Engineer: The target is a bacterial AMMECR1 domain-containing protein.

Target sequence: MAQQEGAQAASLTEEQGKALLWLARETIARHLGMEPHGPGADIAARLLDQELRHKRGTFVTLKKHGELRGCVGCLTAIDSIVEGVKRNALHAAFDDSRFRPVEKNELAAIEVEISILTEPIPLVYGNAEELLCTLQVGIDGVIIRQGMRSATFLPQVWEQLPDPGDFLNHLCRKACLPAEAWRSGCLELFIYRVQYFAEHG

Starting minibinder: MERRPRIEVRLDGDILVLTVTNPEGEPQRFRVRLPREELDKLAEIFREAAREGDPDYFFEVLEELDERGNVEVEHLDPAR

In silico complex, binder last:
Amino acid sequence: MAQQEGAQAASLTEEQGKALLWLARETIARHLGMEPHGPGADIAARLLDQELRHKRGTFVTLKKHGELRGCVGCLTAIDSIVEGVKRNALHAAFDDSRFRPVEKNELAAIEVEISILTEPIPLVYGNAEELLCTLQVGIDGVIIRQGMRSATFLPQVWEQLPDPGDFLNHLCRKACLPAEAWRSGCLELFIYRVQYFAEHG
Amino acid sequence: MERRPRIEVRLDGDILVLTVTNPEGEPQRFRVRLPREELDKLAEIFREAAREGDPDYFFEVLEELDERGNVEVEHLDPAR
């Protein structure tokens, strides 16, 4: 099975992932007025790696006691990975309207996860039936877009919505589109892959 | 009315923050950075769209702003 229409897998190293996790936590801690901790030499070196200067979509997810505490990200590759992680960490911690801002006394209980997206690739399809056969269940992250109406599901959503039709219906609703807009509209569809990094719990 | 998306408008310094929450889904957020005098005018336009619950007009205005490269789109919790 070839994935030549699909997005390329992300290829950051474990050390680069650890550096990004440190950066997200440090950014939140600094905003809370806590004493800065300098990075170790390894982390400092990784944060200068050229791979982390590439522009990619990123998401920062905060969990507390296993439950979602905040999650914000951008699909558009406006910022480098490093800059995107810093911004998304702040927004996930302090500007996710579903949650109150993170407080200093809860930071030690928070676990950070980072998702790095590959460059999204347009998915071309001739009809709805072809689209349903082309999506790789359990593997593809999917972006839909019609103008400024857009939404995405990370690959893990397939666990909850394994039927591609149901998956696309829910995704369209998330974008404020009719559920079946993917069948015959002028809907742009992109696929991507995700590399995840999480602080060890 | 219960089928209409909720639109919220907030000014945060030099950033206009717009949040759209459809009745069945997670919110999507847009950040517009422009000179303050432009943001004040845009905030009133978007507040009008919010009062009327008019998602088509809301997104039309956003599309015009995006053509100028001024809109950053944020997604909340893409795992749901």

Analyst: Every structure and binding effect here is predicted, with nothing measured in an assay.

Engineer: What's the likely effect of Q28V+E72A+L76R? On the binder's strands, Gln28 hydrogen-bonds to target Ser150 and Glu72 pairs with target Arg87. Loop residue Leu76 rests against target Arg98.

Analyst: A predicted loss in binding. Val28 has no steady partner, Ala72 gives up the salt bridge, and Arg76 bonds to target Ser97 but sits beside positive Arg98. Lost polar contacts and repulsion may both contribute.

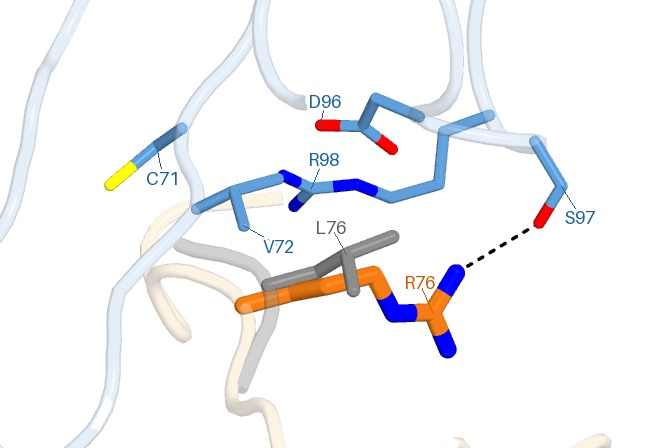
L76R, with the old side chain gray, the new one orange, and target residues including Ser97 and Arg98 blue. Here and below, any dashes link polar atoms that lie close in one sampled model; only those that persist from model to model count as bonds in the text.

Engineer: If we introduce R31A+V71Y+R80I, should we expect improvement? Strand residue Arg31 meets target His91 and Asp95, strand residue Val71 touches target Met148, and terminal Arg80 bonds through its backbone to target Lys174.

Analyst: No, expect a decline. The binder shifts, and although Ile80 finds target Leu68 and Gln156, neither Ala31 nor Tyr71 holds a contact. Those losses probably outweigh the gain.

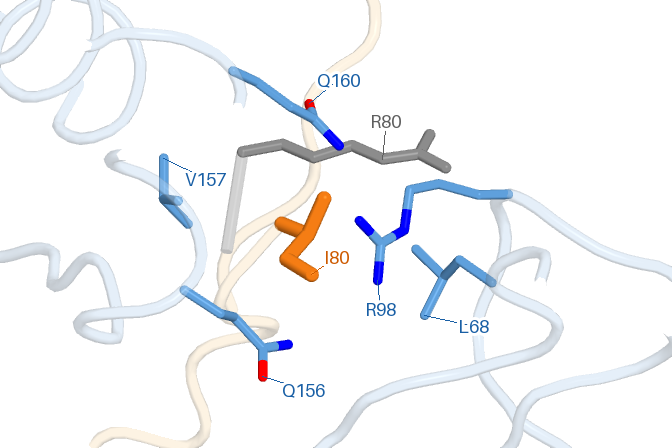
R80I with target Leu68, Arg98 and Gln156.

Engineer: Is D66R+L76H+R80L expected to make the binder stickier? Besides the two loop positions, it changes helix residue Asp66, which lies against target Met148.

Analyst: No, less sticky in the prediction. Arg66 approaches target Arg145, a like charge, and His76 only grazes the surface. Leu80 reaches target Phe153 and Leu161, but the binder moves and its Arg10 and Glu24 lose their salt bridges, which may add to the cost.

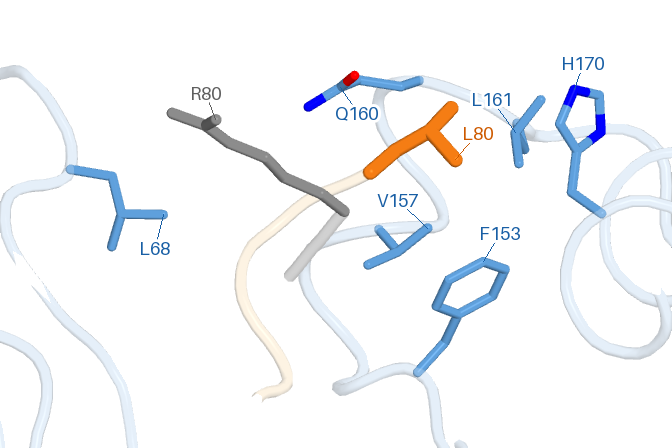
R80L with target Phe153, Gln160, Leu161 and His170.

Engineer: I'm considering ordering F30L, at a strand position that also touches target Met148. Is it predicted to bind better or worse than the template, our best design so far?

Analyst: Worse; predicted binding drops. Leu30 hardly reaches the methionine. This lone swap suggests that the aromatic ring supplies packing that the smaller leucine cannot.

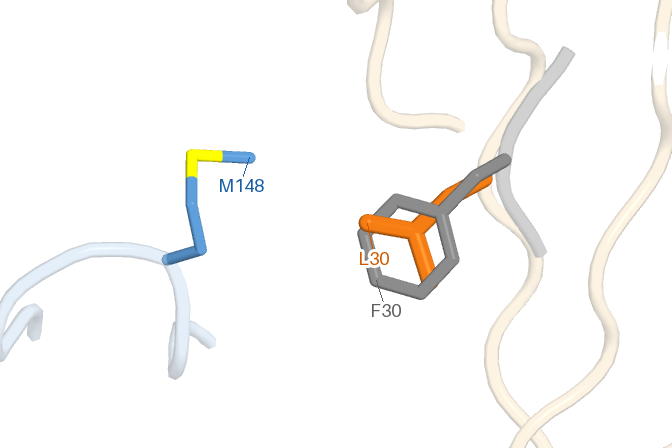
F30L with target Met148.

Engineer: Does H75D+L76D+P78L outperform the template? Strand residue His75 and loop residue Pro78 both touch target Phe59, with backbone bonds to target Gly73 and Leu154, respectively. Leu76 meets target Arg98.

Analyst: No, it is predicted to underperform badly. The mutant cannot be placed reliably, so contacts offer no explanation. One possibility is that the unbroken acidic run from binder Glu74 through Asp77 concentrates too much charge.

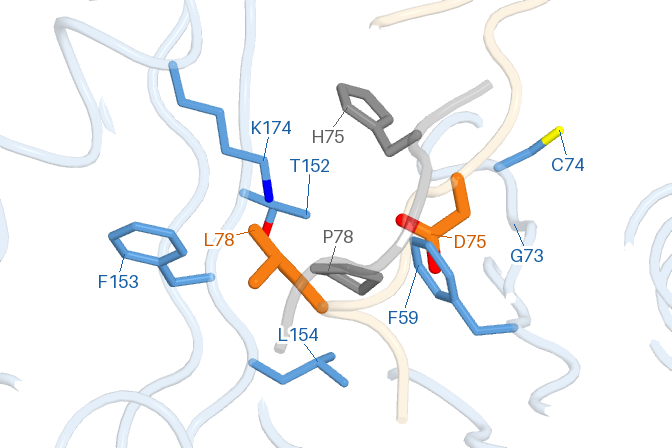
H75D and P78L laid onto the earlier design's pose, with target Phe59, Thr152 and Lys174.

Engineer: Would E26M be expected to hurt the binder's grip? That strand glutamate forms a salt bridge with target Arg98.

Analyst: No, predicted binding holds steady, and the template stays. Met26 settles against target Lys174, so either the bridge matters little or new contacts compensate.

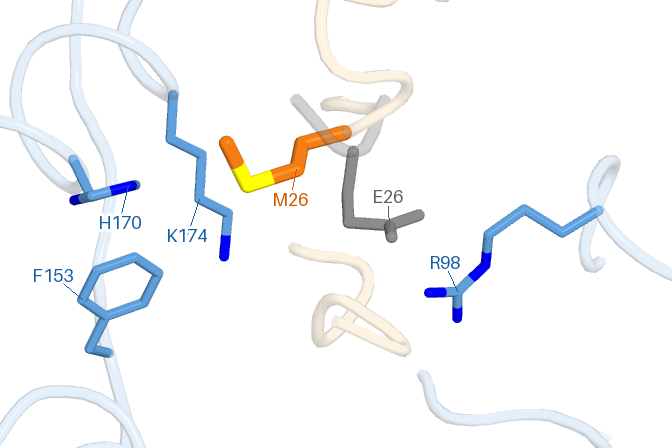
E26M with target Arg98 and Lys174.

Engineer: What's the likely effect of R10K+R31Q+D66E? Both strand arginines pair with target Asp95, while Asp66 touches target Met148.

Analyst: A large predicted loss, with no trustworthy bound arrangement. Lysine and glutamine may not reproduce the arginines' hold on Asp95, but no single swap can be blamed.

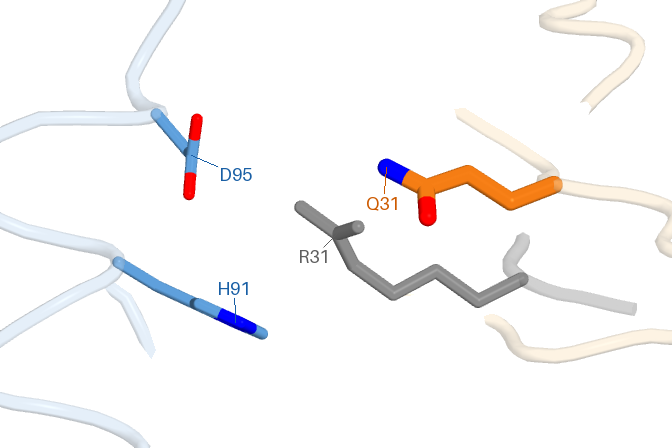
R31Q with target His91 and Asp95.

Engineer: Should we expect E26G+P27S+A79V to improve things? Strand residues Glu26 and Pro27 contact target Arg98, and Ala79 in the tail touches target Gln156.

Analyst: No, expect no meaningful change, so we keep the starting design. Gly26 and Ser27 make little or no contact, while Val79 adds target Leu154. The original side chains at 26 and 27 seem dispensable in this combination.

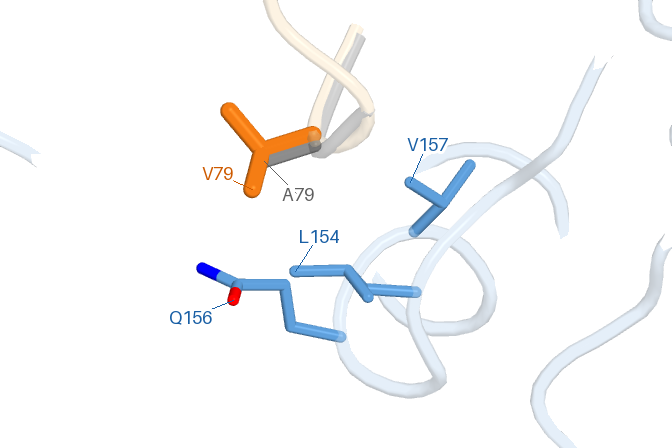
A79V with target Leu154, Gln156 and Val157.

Engineer: Is P5Y expected to make the binder stickier? This loop proline sits against target Cys176.

Analyst: Yes, it is predicted to be stickier and becomes the template. Tyr5 touches the same cysteine. Its broader ring may cover it better, though the contacts alone don't explain the gain.

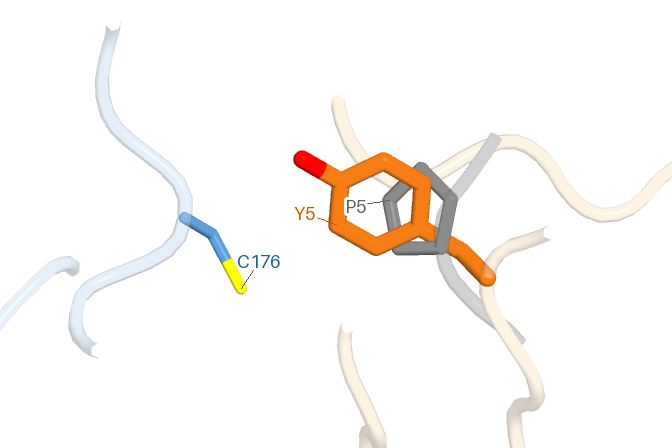
P5Y with target Cys176.

Engineer: Is V73Q+D77G+P78L expected to bind better or worse? Strand residue Val73 only brushes the target. In the tail, Asp77 pairs with target Arg98, and Pro78 lies against target Phe59, Thr152 and Leu154.

Analyst: Better; predicted binding improves, and all three swaps carry forward. Gln73 hydrogen-bonds to the backbone of target Ser150, and Leu78 meets hydrophobic target Phe153 and Val157. Gly77 loses the salt bridge but keeps a backbone bond to target Cys71. Its flexibility may help the tail settle, though the credit cannot be divided.

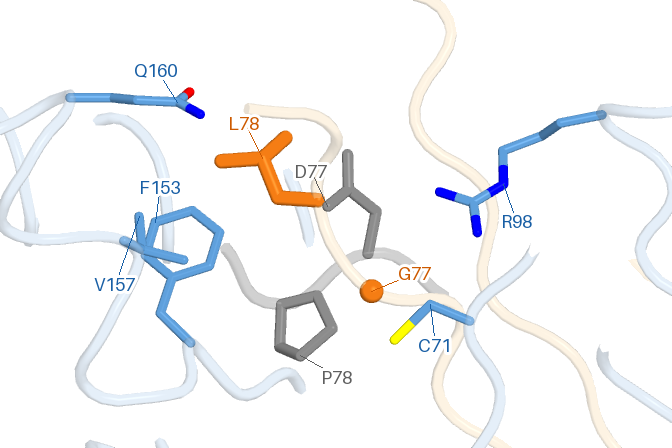
P78L and D77G, with the old binder laid onto the new pose near target Cys71, Phe153 and Val157.

Engineer: Does Y5R+F59L+E74K outperform that template? Tyr5 touches target Cys176, the binder's helical Phe59 covers target Met148, Arg149 and Cys176, and strand residue Glu74 hydrogen-bonds to target His91.

Analyst: No, it is predicted to fall far short. The binder shifts, Arg5 lands near positive Arg149, Leu59 retains only Met148, and Lys74 loses the hydrogen bond. Repulsion and reduced aromatic packing are plausible causes.

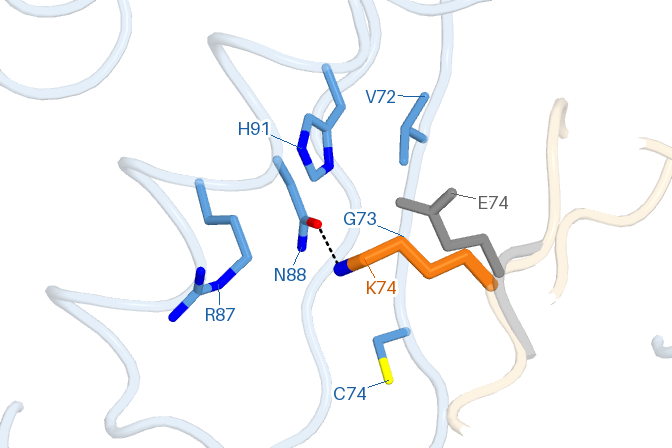
E74K with target Val72, Arg87 and His91.

Engineer: Would E74L+H75D+L78E hurt the predicted grip? Binder Glu74 contacts target Val72 and His91, His75 lies against a patch including target Thr152, and Leu78 meets target Phe153 and Val157.

Analyst: No, binding is expected to hold steady, leaving the template unchanged. Asp75 gains a salt bridge to target Lys174 and a bond to the Thr152 backbone. Leu74 loses its hydrogen bond and Glu78 leaves the hydrophobic patch, so gains and losses may cancel.

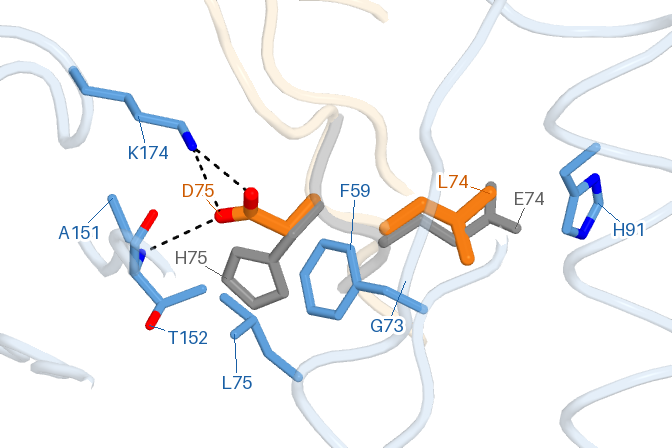
H75D and E74L with target His91, Thr152 and Lys174.

Engineer: What's the likely effect of R10H+G77M+R80H? Arg10 pairs with target Asp95, the Gly77 backbone bonds to target Cys71 and Arg98, and Arg80 now touches target Gln160.

Analyst: Binding is predicted to weaken. Met77 nestles among target Phe59, Phe153 and Leu154, and the His80 backbone bonds to Gln160, but His10 scarcely reaches Asp95. The lost salt bridge may outweigh the extra packing.

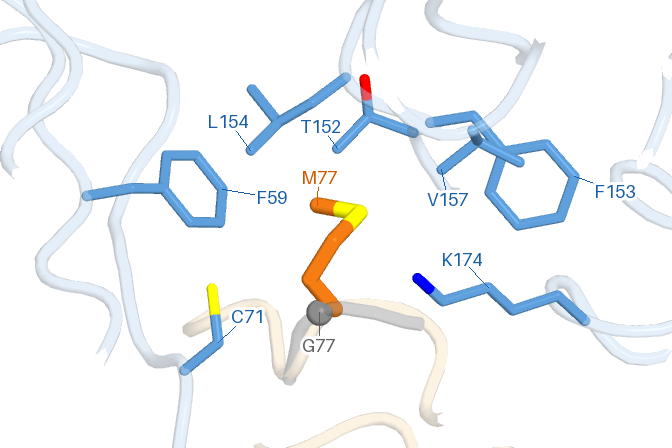
G77M with target Phe59, Cys71, Phe153 and Leu154.

Engineer: If we introduce E63D+H75D+L76D, should we expect improvement? Helix residue Glu63 bonds to the backbone of target Met148, His75 still lies against target Thr152, and Leu76 now contacts target Asp96 and Lys174.

Analyst: Yes, improvement is expected, and this becomes the template. Asp63 keeps the same contacts, Asp75 pairs with target Lys174, and Asp76 pairs with both Lys174 and target Arg98. Binder Gln73 also gains a backbone bond to target Leu75. Charge complementarity probably helps. Both H75D and L76D appeared in an earlier mutant that fared badly, so context seems to matter, perhaps including the removal of neighboring Asp77.

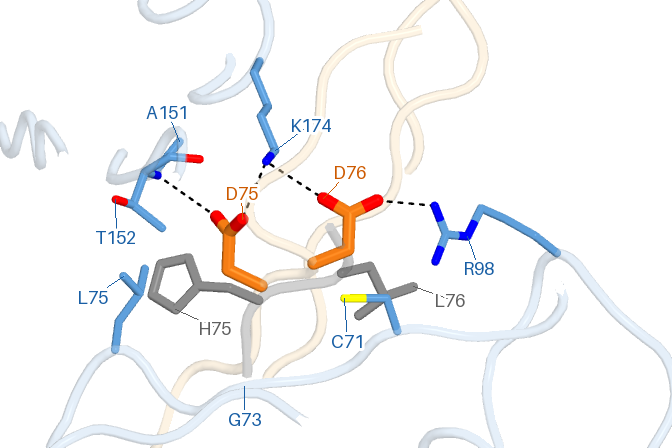
H75D and L76D with target Arg98, Thr152 and Lys174.

Engineer: Is L62H+D76T+A79L expected to make it stickier? Helix residue Leu62 touches target Met148, Asp76 holds those salt bridges, and Ala79 now meets target Phe153.

Analyst: No, it is predicted to be far less sticky, with no dependable placement. Threonine cannot form the bridges, and polar histidine may suit the methionine poorly, but the cause is uncertain.

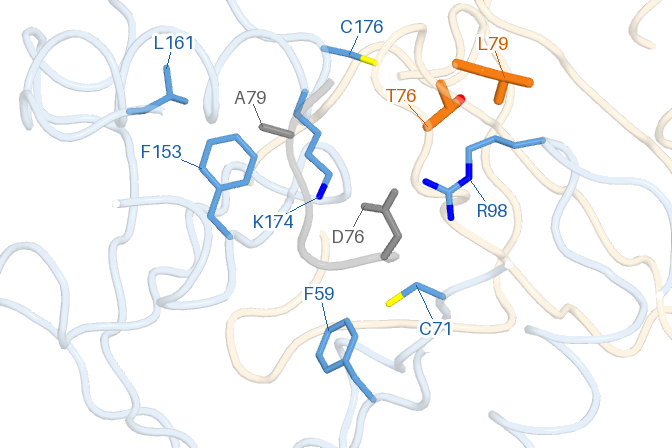
D76T and A79L laid onto the earlier design's pose, with target Arg98, Phe153 and Lys174.

Engineer: Which design comes out best overall?

Analyst: The one carrying P5Y+E63D+V73Q+H75D+L76D+D77G+P78L. It is predicted to bind far better than the start, with a confidently modelled interface.

Final sequence: MERRYRIEVRLDGDILVLTVTNPEGEPQRFRVRLPREELDKLAEIFREAAREGDPDYFFEVLDELDERGNVEQEDDGLAR

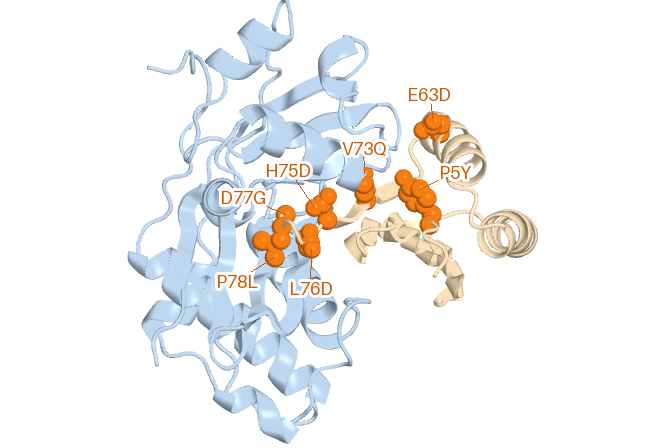
The final complex, with the target pale blue, the binder pale orange, and side chains that differ from the start as orange spheres.

Engineer: What does this target want from a binder?

Analyst: The predictions favor a strand whose backbone bonds to target Gly73 and Leu75, with binder Gln73 reaching target Ser150 and Glu74 meeting target His91. They favor matched charges: aspartates at binder 75 and 76 facing the target's Lys174 and Arg98 patch, Glu72 facing target Arg87, and arginines at 10, 29 and 31 around target Asp95. The aspartates at 75 and 76 are favored in a design that also has flexible Gly77 and hydrophobic Leu78.

For packing, they favor binder Phe30, Phe59, Leu62 and Val71 around target Met148, and Tyr5 against target Cys176. Single swaps support the aromatic rings at 5 and 30, while the rest is inferred from contacts and combined swaps. Binder positions 26 and 27 look tolerant.

The predictions argue against shrinking the aromatics around Met148, replacing the arginines facing Asp95, or placing positive charge beside target Arg98 or Arg149. Extra hydrophobic contact in the tail brings no predicted gain in the mutants that also give up a salt bridge to Asp95.